Side chain choices in a minibinder against a DUF2383 domain

The starting design is a 91-residue minibinder that lays its second and third helices against a helical face of the target, a DUF2383 domain-containing protein from Acidobacteriota. All structures and binding effects described here are predicted by computation, and none has been measured.

Target sequence: MGNDELNSLLRGELAAVHAYQRALRSAEGRATVDASEILRFASEHQRTVAALQGAVLELGGEPASVAATSGAFALLRDTATVRELLAGEELSLQMYEEATRGLEGNARDLVTLELIPRQRKHVAELSAILSRLTS

Starting binder: GKSIKEKVKEAFEIAGKDKEELLTLVALANLPLFDKNLNLFMGFLAIQDKSEEKTLKEVVKDLVKLFKKFKDNSKEDAEVYEVLKEEYKKI

In silico complex, binder last:
């Protein structure tokens, strides 16, 4: 039961990694955000990918391997500005919060105790960066 | 411009012993390969995530192991693997 919800979140996280990979290209050419910060966000999403893969395997499922083509990060195609990354993180947080209703046990604990706080931190950090860039 | 392997060699020259700068410059050098292979990028990010608790030598060893897995994908992947092995020996 929880496998479908975990895999939906996992597909979203794969899309997030793609979005930050594209943002890294923008940082190389016209960086308004340091490349090291973009890599840190990307690494944290990769850590979440690994955690969700583990949770799906623990439930006896097969982890998704293909990024979502819709939702939080799926529409950030060629460039990813700080505003677009923030919008993605905000929608992702909403999706995590909604997913908790369909999760139990260790999967629910992972999402509520580790992943939601990580998403809130991303939103807060990108909000601060955007505020700095626009002030 | 410069080839991917040349940019990787430069990353080691510029960063010296600074792990964070090295990883950033290596990532930028490999953007074309990461664009073609998400699994390579994911592996790189895993190394970066764990790097704070590792020595420079351990981090570069992990990079060698990562690129070894992908060396047969293209000439450029193989070249980066060889540069990383060469740089590892110097440390």

From the binder's second helix, T24, A27, L28 and L31 cover a patch that includes target L24, A35 and L39, while D35 forms a salt bridge with target R25. From the third, F41, M42, L45 and Q48 lie across target V17, Q21, L39, A42 and their neighbors, and D49 pairs with target R47. Each step makes substitutions in the best design so far and is compared with it. Residues belong to the binder unless marked as the target's.

The first step, F34N with F44L, scores below the starting design. Both phenylalanines only graze the target. N34 keeps a faint touch on target Q21, while L44 loses touch with target L39, which F41 now reaches. These small shifts do not explain the drop.

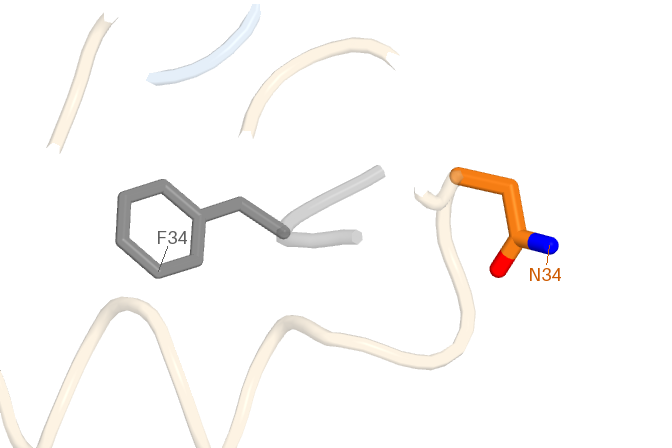
F34N with the old binder laid onto the new pose, in the close-up colors of gray for old side chains, orange for new and blue for target residues, though none of the last is near enough to draw. Throughout, dashed lines are the polar contacts of just the one model drawn; the discussion ignores those that don't recur across predictions.

With A27Y and L38N, the modelled interaction gets much weaker. Y27 reaches target L24 as well as L39, but T24 loses target L39 and L28 loses target L24 and A35. The large ring may crowd out its neighbors. N38 also puts a polar group where leucine brushed target L14, V17 and H18, and retains only the last.

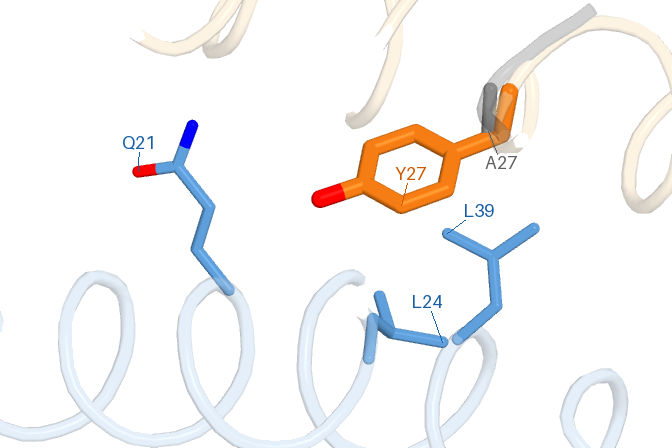
A27Y with target Q21, L24 and L39.

L23V plus Q48E leaves the prediction about level, so neither is kept. Valine skims target L39 as leucine did. Position 48 trades its contact with that leucine for a hydrogen bond to target S43, perhaps an even exchange.

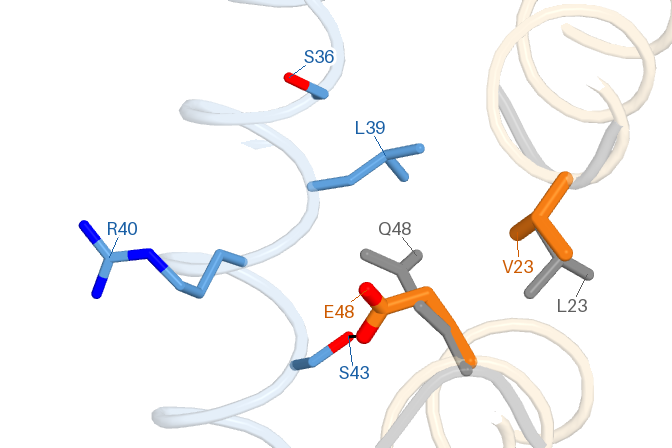
Q48E and L23V with target S36, L39, R40 and S43.

D35T and F44E are strongly disfavored by the calculation, which no longer places the binder with confidence. Threonine lacks the charge that paired D35 with target R25, and glutamate brings a charge close to the nonpolar target L39. Either could be responsible.

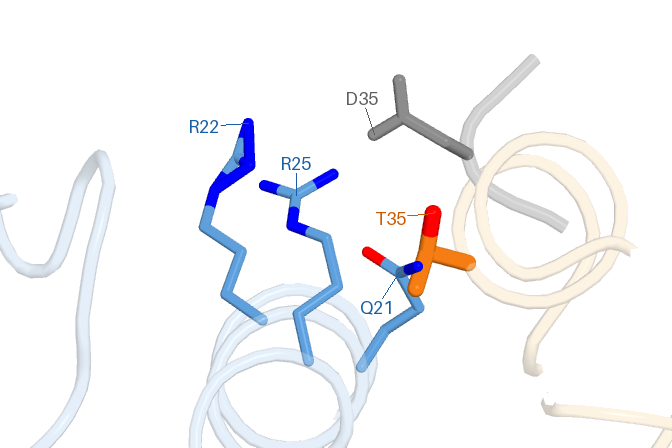
D35T laid onto the earlier design's pose, with target Q21, R22 and R25.

The step to L28S and D49S ranks far lower. L28 rested against target L24, E28 and A35, and serine holds none of them. S49 just brushes target S43, Q46 and R47, with the salt bridge gone. Losing nonpolar cover and a charge pair together probably accounts for the fall.

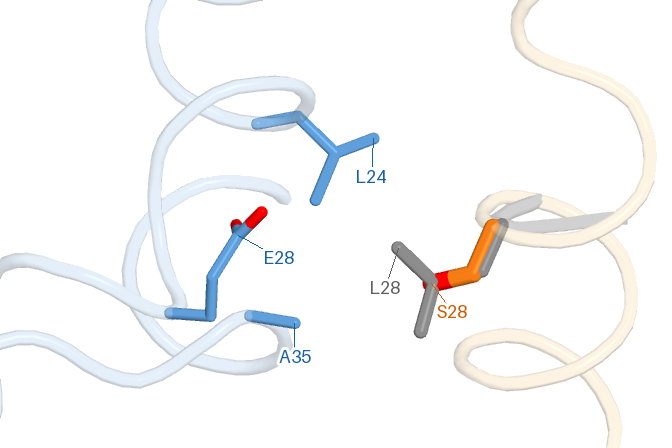
L28S with target L24, E28 and A35.

F41G with D49I comes out far behind in the prediction, and the binder's placement becomes uncertain. Glycine removes the ring that lay against target V17, Q21 and A42, and it tends to destabilize helices. Isoleucine cannot form the salt bridge to target R47.

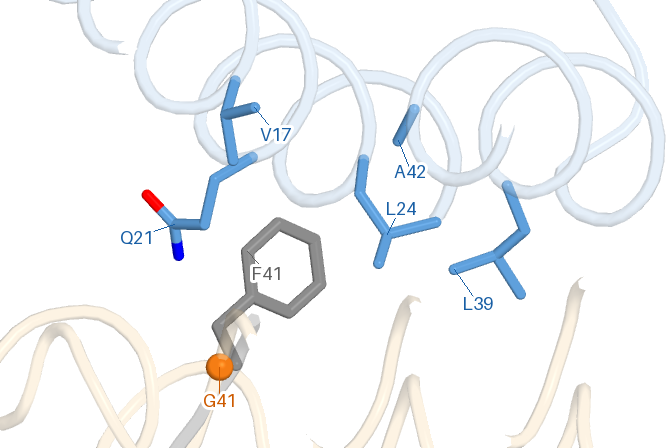
F41G laid onto the earlier design's pose, with target V17, Q21, L24, L39 and A42.

F44W and L45I together score far below the starting design. W44 finds no lasting contact. I45 still meets target A42, S43 and Q46, but the backbone hydrogen bond to S43 disappears, and M42 comes away from target V17 and V49. Isoleucine's branch near the backbone, or tryptophan's bulk, may unseat the third helix.

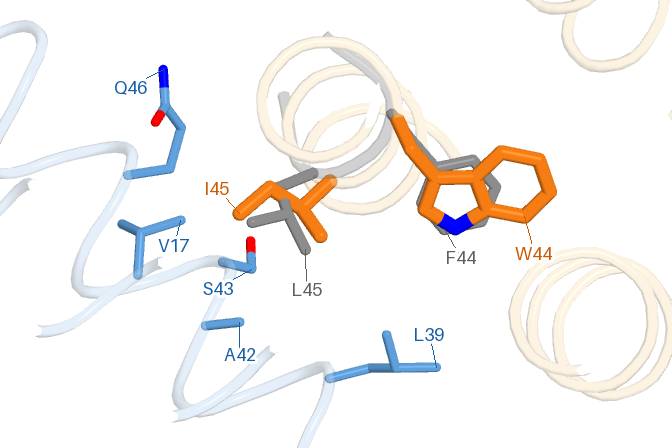
L45I and F44W with target V17, L39, A42, S43 and Q46.

For L23Q with Q48N, the calculation gives a much lower rank and no reliable arrangement of the complex. Both positions sat by target L39. One turns polar and the other gets shorter, which plausibly leaves that leucine poorly covered.

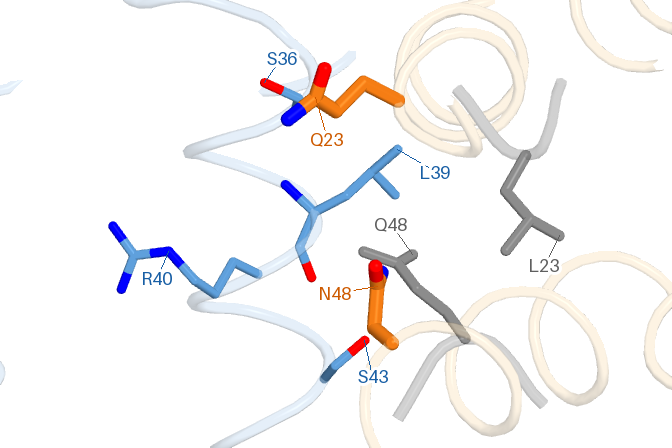
Q48N and L23Q laid onto the earlier design's pose, with target S36, L39, R40 and S43.

F34Q and D49E weaken the modelled interaction. Q34 makes a hydrogen bond involving backbone with target Q21, and E49 preserves the salt bridge to target R47. However, M42 loses target V17 and L45 loses its hydrogen bond to target S43. Keeping the charge pair with a longer side chain may nudge the helix out of place.

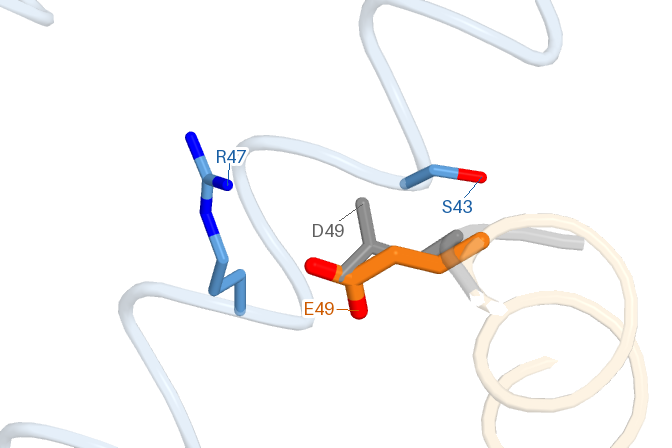
D49E with target S43 and R47.

The pair E20H and D49W comes out behind in the prediction. H20 gives up a slight touch on target S36. W49 lies against target R47, as aromatic rings often do with arginine, but this apparently does not make up for the missing salt bridge and the change at 20.

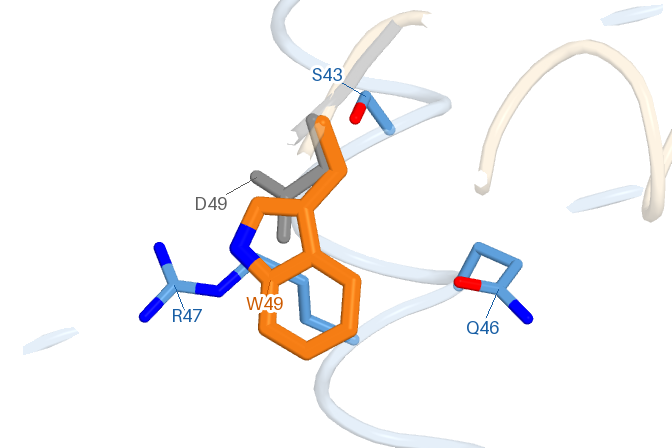
D49W with target S43, Q46 and R47.

S3T with L38M scores above the starting design and becomes the best design so far. Position 3 is in a loop and does not engage the target in either form. Where L38 only brushed target L14, V17 and H18, the flexible, unbranched methionine settles against target H18 and Q21. That makes M38 the likelier source of the gain, though it is not tested alone.

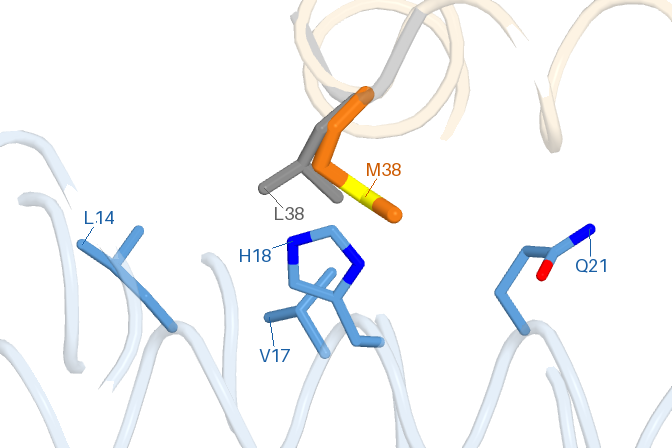
L38M with target L14, V17, H18 and Q21.

L45F and Q48L rank far lower than this new best. F45 adds target L39 to the contacts leucine had but drops the backbone hydrogen bond to target S43. Q48 had been touching target L39 and hydrogen bonding to S43, whereas L48 merely rests on S43. The ring may be too bulky for position 45, or leucine a poor fit at 48.

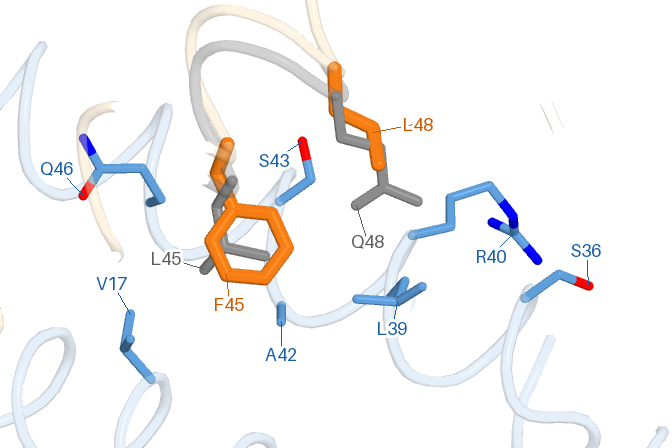
L45F and Q48L with target V17, S36, L39, R40, A42, S43 and Q46.

With N30A and Q48W, the modelled interaction gets stronger, and both are carried forward. W48 spreads over target S36, L39, R40 and S43. Its broad ring seems to outweigh the loss of the hydrogen bonds that Q48 and the L45 backbone made to target S43. Position 30 stays out of contact, although alanine could help by stabilizing the helix.

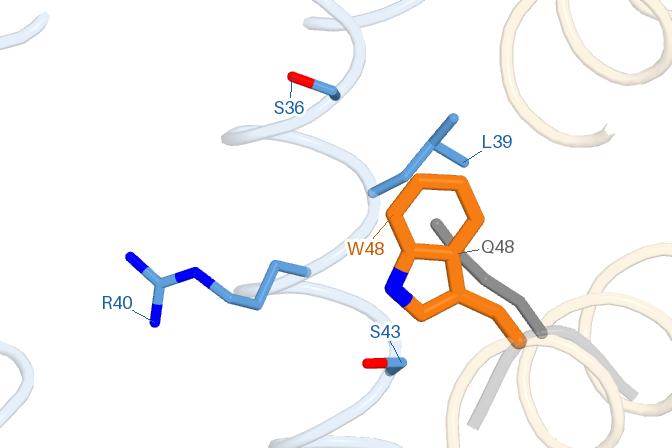
Q48W with target S36, L39, R40 and S43.

E20M with L31M scores about the same as the best design so far, which stays in place. M31 covers target L24 and R25 just as leucine did, suggesting that either nonpolar side chain will serve. M20 lets go of target S36, with no evident net cost.

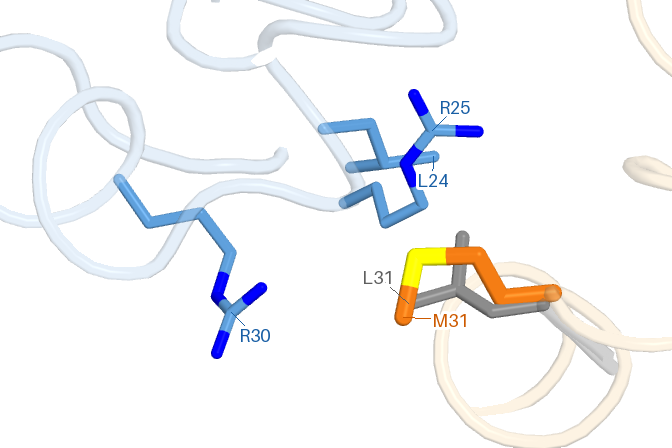
L31M with target L24, R25 and R30.

The calculation heavily disfavors L45D with A46R and finds no dependable binding position. Aspartate puts a charge where leucine nestled against target A42, S43 and Q46, and burying it there would be costly. Arginine adds bulk and another charge where alanine barely reached target Q46.

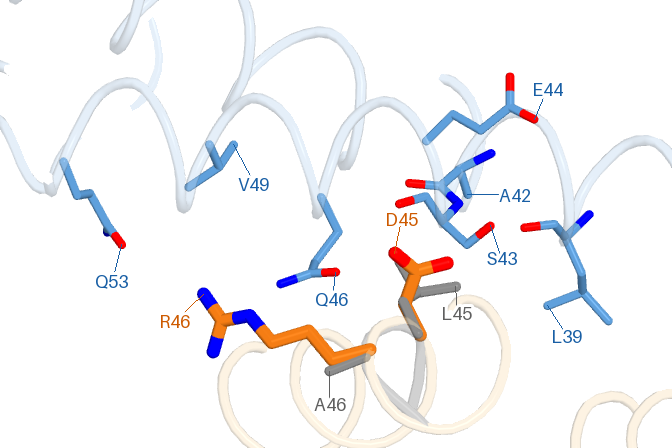
L45D and A46R laid onto the earlier design's pose, with target L39, A42, S43, E44, Q46, V49 and Q53.

L28Y and F41W rank lower than the best design so far. Both rings extend their reach: Y28 adds target E28, while W41 adds target L24 and L39 and a hydrogen bond to the backbone of target V17. Meanwhile T24 loses target A35 and L39, and M42 loses target V17. The extra bulk seems to gain contacts at its neighbors' expense.

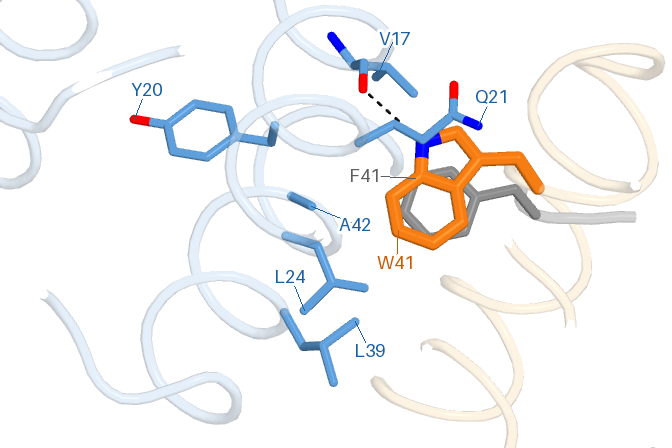
F41W with target V17, Y20, Q21, L24, L39 and A42.

D35E with F41L makes the modelled interaction much weaker, leaving the pose in doubt. D35 had both a hydrogen bond to target Q21 and the salt bridge to target R25, a geometry the longer glutamate may not reproduce. Leucine remains nonpolar but lacks the flat ring that lay on target V17 and Q21.

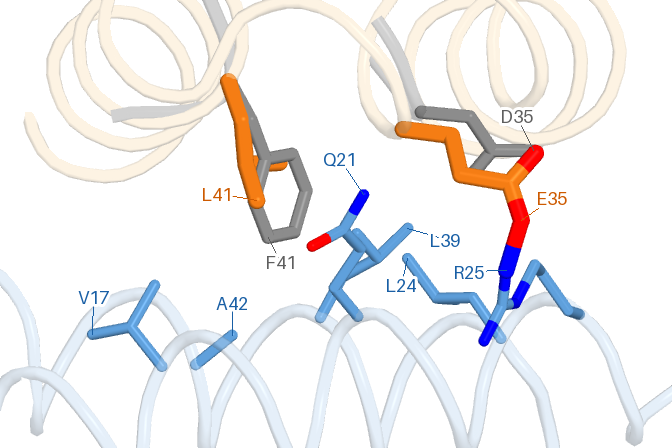
F41L and D35E with target V17, Q21, L24, R25, L39 and A42.

F41V and D49M fall far behind in the prediction, again without a trustworthy pose. Valine is probably too small to span target V17 and Q21, and methionine has no charge to offer target R47.

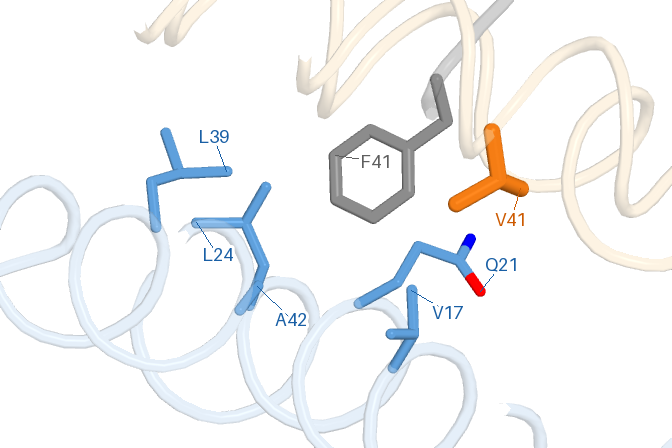
F41V laid onto the earlier design's pose, with target V17, Q21, L24, L39 and A42.

The best design overall carries S3T, N30A, L38M and Q48W. It ranks far higher than the start, and its interface is predicted with confidence.

Final binder: GKTIKEKVKEAFEIAGKDKEELLTLVALAALPLFDKNMNLFMGFLAIWDKSEEKTLKEVVKDLVKLFKKFKDNSKEDAEVYEVLKEEYKKI

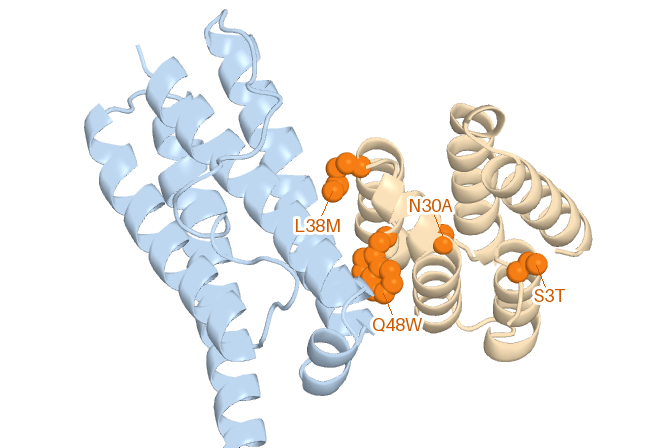
The whole final complex, with the target pale blue, the binder pale orange and the side chains that differ from the start as orange spheres.

Since every step changes two positions, the preferences of this target are inferences. The predictions favor a closely fitted, largely nonpolar center: small T24 and A27 by target L39, leucine at 28 by target L24 and A35, leucine or methionine at 31, phenylalanine at 41 on target V17 and Q21, M42 beside it, and leucine at 45 against target A42, S43 and Q46. The gains come with methionine at 38, against target H18, and tryptophan at 48, across target S36, L39, R40 and S43. Around that center, the favored designs keep aspartates at 35 and 49 to pair with target R25 and R47.

The calculation argues against shrinking F41, replacing either aspartate even with glutamate, and putting polar or charged side chains at nonpolar positions such as 28 and 45. It also disfavors the designs with larger rings at 27, 28, 41 or 45, where new contacts come with the loss of existing ones. Added bulk is favored at 48, where there appears to be open target surface for it to cover.